Variants of an antibody Fv against Holliday junction resolvase

The starting design is an antibody Fv that has no reliably predicted position on its target, Holliday junction resolvase, an enzyme that cuts four-way DNA junctions. Every structure and binding outcome here comes from prediction, and none has been measured.

Target sequence: MTDVTARNRRNKRKGSQWETDLREGLRGLGFDVESLRLAGTEDEGDMVVRIDGSFLVIEAKNAKFEPATFVREAKVERLNFAKHRGLDPELVTSLAVVKARGKNWRQAYVLTTFEDYLGLDAQ

Starting design: VH: QVQLVQSGAEVKKPGASVKVSCKASGYIFTHYNINWMRQAPGQGLEWMGWINPITGKATYADKFQGRVTFTLDTSISTAYMELSRLRSDDTAVYYCARGLGARTSKLKAFHIWGQGTLVTVSS VL: DVVMTQSPLSLPVTLGQPASISCRSSQSLVNELGFNYLHWYLQKPGQSPQLLIYLDTLRLSGVPDRFSGSGSGTDFTLKISRVEAEDVGVYYCMQSLETPLTFGQGTKLEIK

Here is the predicted structure of the unmutated complex.
Amino acid sequence: MTDVTARNRRNKRKGSQWETDLREGLRGLGFDVESLRLAGTEDEGDMVVRIDGSFLVIEAKNAKFEPATFVREAKVERLNFAKHRGLDPELVTSLAVVKARGKNWRQAYVLTTFEDYLGLDAQ
Amino acid sequence: QVQLVQSGAEVKKPGASVKVSCKASGYIFTHYNINWMRQAPGQGLEWMGWINPITGKATYADKFQGRVTFTLDTSISTAYMELSRLRSDDTAVYYCARGLGARTSKLKAFHIWGQGTLVTVSS
Amino acid sequence: DVVMTQSPLSLPVTLGQPASISCRSSQSLVNELGFNYLHWYLQKPGQSPQLLIYLDTLRLSGVPDRFSGSGSGTDFTLKISRVEAEDVGVYYCMQSLETPLTFGQGTKLEIK
């Protein structure tokens, strides 16, 4: 009981710290970054970067590596972000950004599908 | 800063070919398609097509199919447009442009334009 | 091909007065999600086109708020609330819903 509760608090703090590190790192490079606060089925991801009238939604992950889940979550969050603001989803890109243990924030892993990377139309 | 810089003006005889370069800087070249437009003197703008910098696949407007070729040199972040069998009515300023949306986006609103390349075709 | 028709083709305006440019498409520019794939550019004398408005109503960062876009489907309007000397040039609408991407023929705005 107590041990499980303590582990859950540590995991939440590690996730929150990763999100903060990533946000502050991006802001330090001059990016316009806003924290996103919705949770649950309407979750929009952790932060959005504004780029010349388009948007990059980031899902920050510091947890057990589950790439299919992470990519699926990022795609849903992109659609939620667009929906809540009345934006065409074509203005929004999403990425899962996974902390690399023991490395600088810039060495994080970016997860996307090969289809999205190549710019292929969905079949 | 995001920039597209084109090669200099050209004077050509009918029946010749011309190759215009478009060098990109300030962004990851492979994240965005390169579109090509032209503008005859005193006339409006005309879209010629685009090229996907990851796959190398070009899409051409039907009017130019068979006479125009888009190519890339990703090692120097440069796109090329070659127009063959030149006619006097090919005299125009040729532009490269990049859209707001990434190469996967259907949004083709052109935010970044090259400075233009005047091609004069005269006998 | 989607035909884009602008009016007027020539638009002399007194400094400080409003201006309005119409763009009509030969078919609806509304996508399945309700967004209008219609964009406005300004080409100042001797320059490349610059994007002003995208998706009908969205102003690109750095474009003055005196520029606004409106309309839907096949009929679109660009308005300038108070024309300034720097607004001189040729305005183009462009559709990007269907290939080939097509431009209007242009509206030349000049100061009387």

Binder residues are marked heavy or light and numbered sequentially along each chain, without an antibody numbering scheme. Each variant is made from the current lead, the best design so far, and compared with it.

The first variant is heavy H111Y, in CDR-H3. With the starting pose unsettled, His111 has no assignable partner. Where this mutation is made, predicted affinity is about preserved, and the starting design stays the lead. Tyrosine offers a larger ring and a hydroxyl, but the pose remains too uncertain to say whether either meets the target.

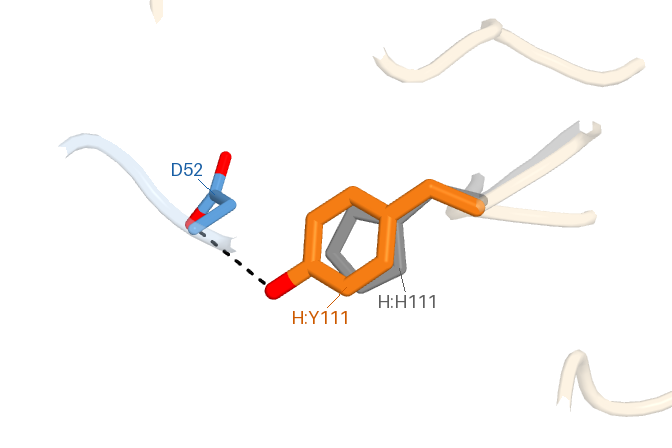
Heavy H111Y near target Asp52, with the old side chain in gray, the new one in orange and the target in blue. In every panel, a dashed line is a polar contact in that particular model; the text counts only contacts that most of the models share.

Heavy R103F replaces a flexible, positively charged CDR-H3 side chain, its contacts also unknown, with an aromatic ring. Predicted binding is down against the current lead, and the mutation is dropped. Arginine's reach or charge may matter, though neither design docks reliably enough to show why.

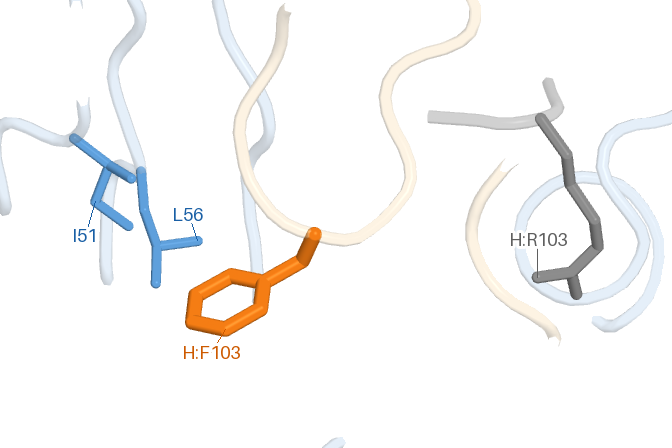
Heavy R103F with target Ile51 and Leu56, the old binder laid onto the new pose.

Light F35N puts a small polar amide in CDR-L1, in place of a phenylalanine whose partners cannot yet be assigned. The prediction is a worse binder, so Phe35 stays. The variant has no dependable pose either, which leaves the loss of a broad hydrophobic surface as only a guess at the cause.

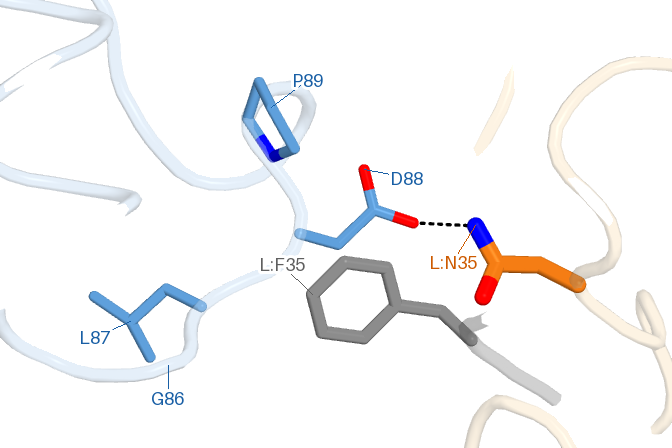
Light F35N with target Gly86, Leu87, Asp88 and Pro89.

Heavy N52H, in CDR-H2, exchanges an amide with no established contacts for an imidazole ring. The mutation is predicted to be favorable for binding, and this variant becomes the current lead. The Fv now has a defined pose, in which heavy His52 hydrogen-bonds to the backbone of target Leu118. Histidine may present its polar nitrogen at a distance and angle that suit this helical stretch.

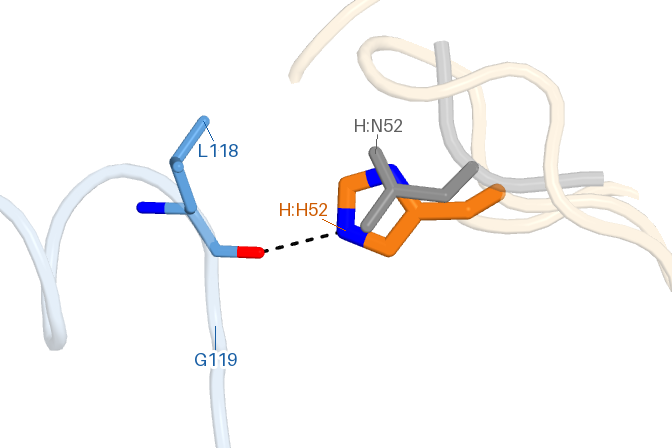
Heavy N52H with target Leu118 and Gly119.

Heavy P53R changes the next CDR-H2 residue, a proline that makes no consistent contact with the target. It is a predicted gain for binding and is carried forward with N52H. Heavy Arg53 hydrogen-bonds to the backbone of target Tyr117. Meanwhile, target Glu90 gains a hydrogen bond from heavy Thr104 and loses one from the backbone of heavy Lys106. The benefit plausibly comes from placing a long hydrogen-bond donor where proline has none, although freeing the loop from proline's ring could also contribute.

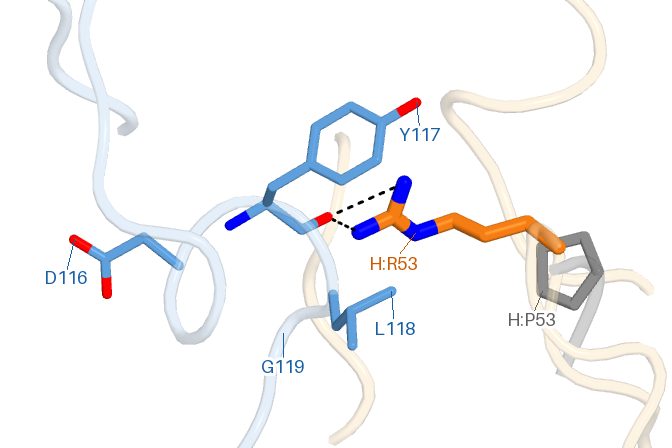
Heavy P53R with target Asp116, Tyr117, Leu118 and Gly119.

Light F35L returns to CDR-L1, where Phe35 in the current lead lies against the target loop of Gly86, Leu87 and Asp88. Predicted binding deteriorates sharply, and the lead is unchanged. With leucine, the Fv can no longer be placed with confidence. Since both asparagine and leucine fall short, hydrophobicity alone seems insufficient, and this loop may need a flat aromatic face to rest on.

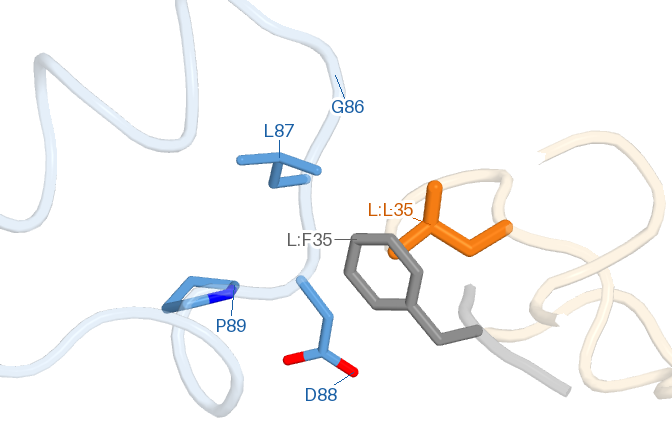
Light F35L with target Gly86, Leu87, Asp88 and Pro89.

Heavy G101A adds a methyl group in CDR-H3, where the glycine only grazes target Ser54. With this mutation, predicted affinity climbs steeply, and it joins N52H and P53R in the lead. Ala101 itself makes just light contact with target Ser54, Glu90 and Leu91, but heavy Arg103 now packs against target Thr93, and heavy Thr104 against target Glu90. The methyl's own contacts seem too slight for so large an effect. More likely, alanine restricts the backbone and holds the loop in a shape that seats its neighbors.

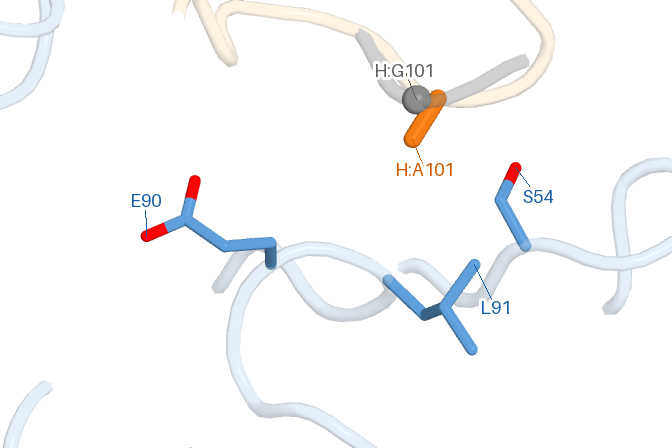
Heavy G101A with target Ser54, Glu90 and Leu91.

Heavy L100P alters the adjacent CDR-H3 leucine, which rests against target Asp52. Computed binding is down relative to the current lead, which keeps Leu100. Proline only brushes target Ser54, and packing is lost between heavy His52 and target Leu118 and between heavy Leu107 and target Glu90. Salt bridges form from heavy Arg98 to target Asp52 and from heavy Arg103 to target Asp116, though Arg103 also nears the like charge of target Arg78. Proline probably reshapes the loop at a cost that the new ion pairs do not repay.

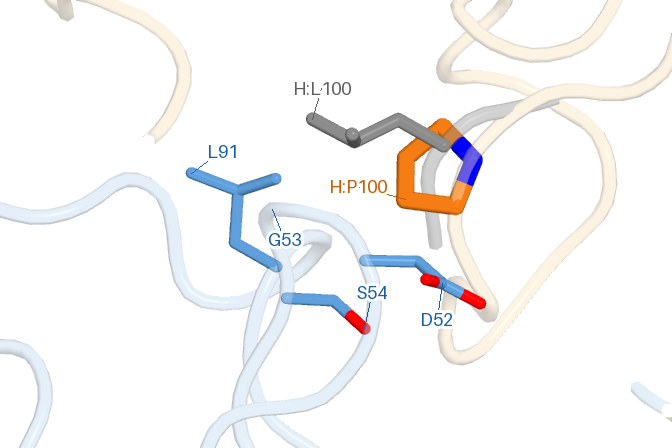
Heavy L100P with target Asp52, Gly53, Ser54 and Leu91.

Heavy H52F replaces the histidine that both packs against target Leu118 and hydrogen-bonds to its backbone. The variant is modelled as a far worse binder and is set aside. Phe52 hardly contacts that leucine, and heavy Ile54 loses its packing against target Tyr117. The phenyl ring cannot make the hydrogen bond, and its greater bulk may also displace CDR-H2.

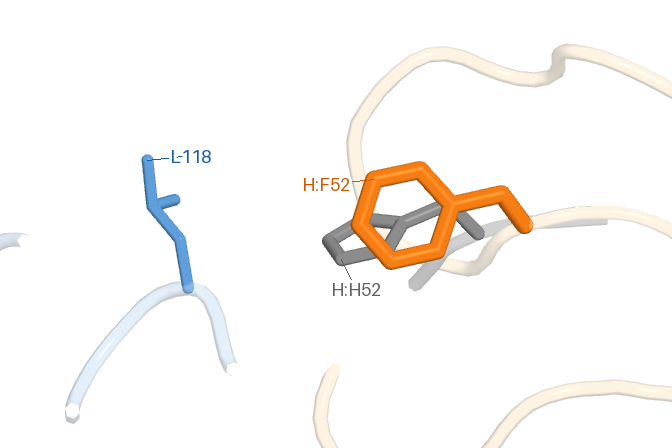
Heavy H52F with target Leu118.

Light Y54L changes a framework tyrosine that hydrogen-bonds to the backbone of target Gly53 and leans on target Leu91. The mutation is predicted to be unfavorable for binding and is not kept. Leucine retains the contact with Leu91 but loses the hydrogen bond, and heavy His52 no longer packs against target Leu118. Tyrosine probably suits this spot because it serves a hydrophobic side chain and a polar backbone at once.

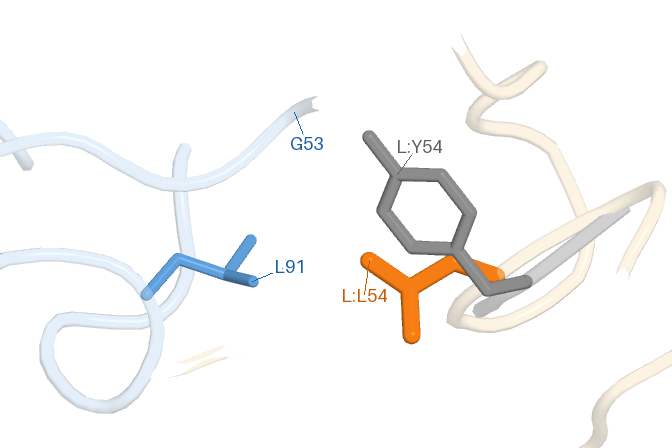
Light Y54L with target Gly53 and Leu91.

Heavy H52Y puts a ring bearing a hydroxyl in place of the histidine that bonds to and packs against target Leu118. It is a large predicted loss for binding, and His52 remains. Tyr52 still hydrogen-bonds to the backbone of that leucine, but the packing there is gone, and heavy Ile54 again loses its packing against target Tyr117. A hydrogen bond alone is apparently not enough. Taken together, asparagine, phenylalanine and tyrosine suggest that the site needs histidine's combination of polarity and a compact ring.

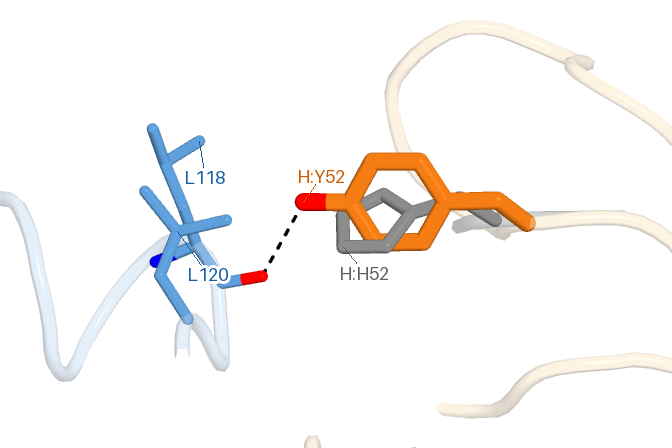
Heavy H52Y with target Leu118 and Leu120.

Heavy R103T shortens and neutralizes the CDR-H3 side chain that lies against Thr93 on a target strand. Modelled binding deteriorates severely versus the current lead, so Arg103 stays. Threonine scarcely reaches Thr93. Heavy Thr104 gains packing against target Asp116 but loses its hydrogen bond to target Glu90, whose side chain and backbone now bond to heavy Ser105. Target Leu118 loses both its packing with heavy His52 and a backbone hydrogen bond that heavy Arg53 supplies in the lead. With phenylalanine also disfavored, a long, flexible, charged side chain may be what keeps the two heavy loops in register.

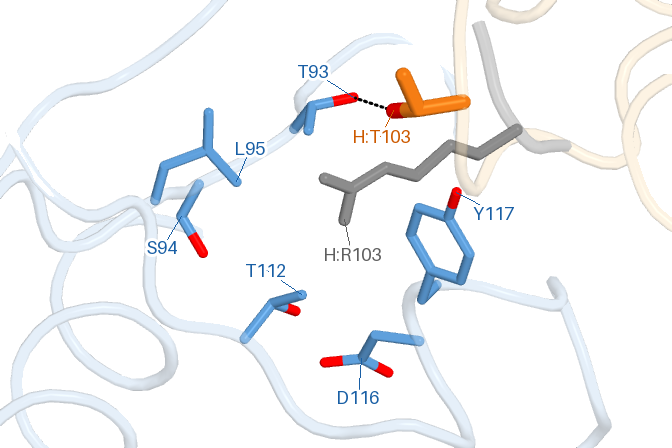
Heavy R103T with target Thr93, Ser94, Leu95, Thr112, Asp116 and Tyr117.

Heavy Y32V, in CDR-H1, removes a ring that has only glancing contact with target Ile51. With valine there, predicted affinity falls, and the lead keeps its tyrosine. Val32 finds no consistent partner. The backbone of heavy Ala101 gains a hydrogen bond to target Ser54, but heavy Arg103 presses against the similarly charged target Arg78, and heavy Arg53 loses its bond to the backbone of target Leu118. The tyrosine may act mostly by bracing the neighboring loops.

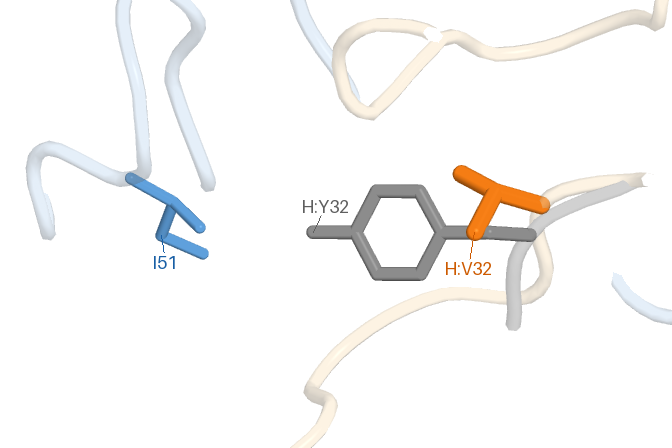
Heavy Y32V with target Ile51.

Heavy H111I places a branched aliphatic side chain where the CDR-H3 histidine rests against target Asp52. Predicted binding is about flat against the current lead, which stays as it is. Ile111 packs against the same aspartate, the backbone of heavy Leu100 gains a hydrogen bond to target Ser54, and heavy Thr104 loses its packing with target Glu90. As tyrosine is also neutral here, the position seems to have little need for histidine's particular chemistry.

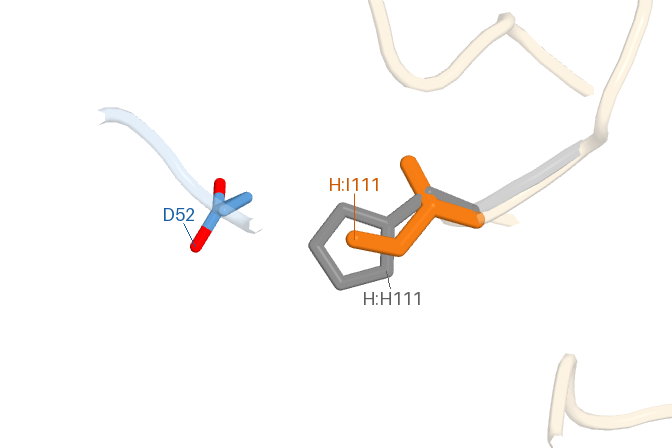
Heavy H111I with target Asp52.

The best design of the series is heavy N52H+P53R+G101A, with the light chain unchanged. It is predicted to bind far better than the start, and its interface is modelled with moderate confidence.

Final design: VH: QVQLVQSGAEVKKPGASVKVSCKASGYIFTHYNINWMRQAPGQGLEWMGWIHRITGKATYADKFQGRVTFTLDTSISTAYMELSRLRSDDTAVYYCARGLAARTSKLKAFHIWGQGTLVTVSS VL: DVVMTQSPLSLPVTLGQPASISCRSSQSLVNELGFNYLHWYLQKPGQSPQLLIYLDTLRLSGVPDRFSGSGSGTDFTLKISRVEAEDVGVYYCMQSLETPLTFGQGTKLEIK

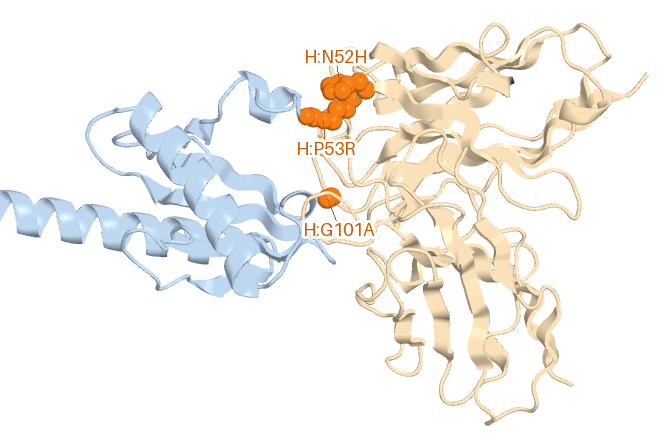
The final complex, with the target in pale blue, the binder in pale orange and the side chains of heavy N52H+P53R+G101A as orange spheres.

Against this target, the predictions favor a binder that pairs hydrogen bonds to the target backbone with close packing. At target Tyr117 and Leu118, that means a compact polar ring at heavy 52 and a long donor at heavy 53, with heavy Ile54 packed alongside. In CDR-H3 they favor leucine at heavy 100 against target Asp52, alanine over glycine at heavy 101, and arginine at heavy 103 against target Thr93, while heavy 111 tolerates both substitutions tried. On the light chain, they favor Phe35 against the target loop from Gly86 to Asp88, and Tyr54 spanning target Gly53 and Leu91.

Other modelled contacts are untested by mutation. Heavy Thr104, Lys106 and Leu107 gather around target Glu90, and Lys106 also forms a salt bridge with target Asp121. Light Leu33, Tyr37 and Leu55 meet target Pro89, Asp88 and Leu91, respectively.

The predictions disfavor larger aromatics at heavy 52, proline at heavy 100, and phenylalanine or threonine at heavy 103. They also argue against trading the rings at light 35, light 54 and heavy 32 for smaller side chains, even where the ring makes little direct contact with the target.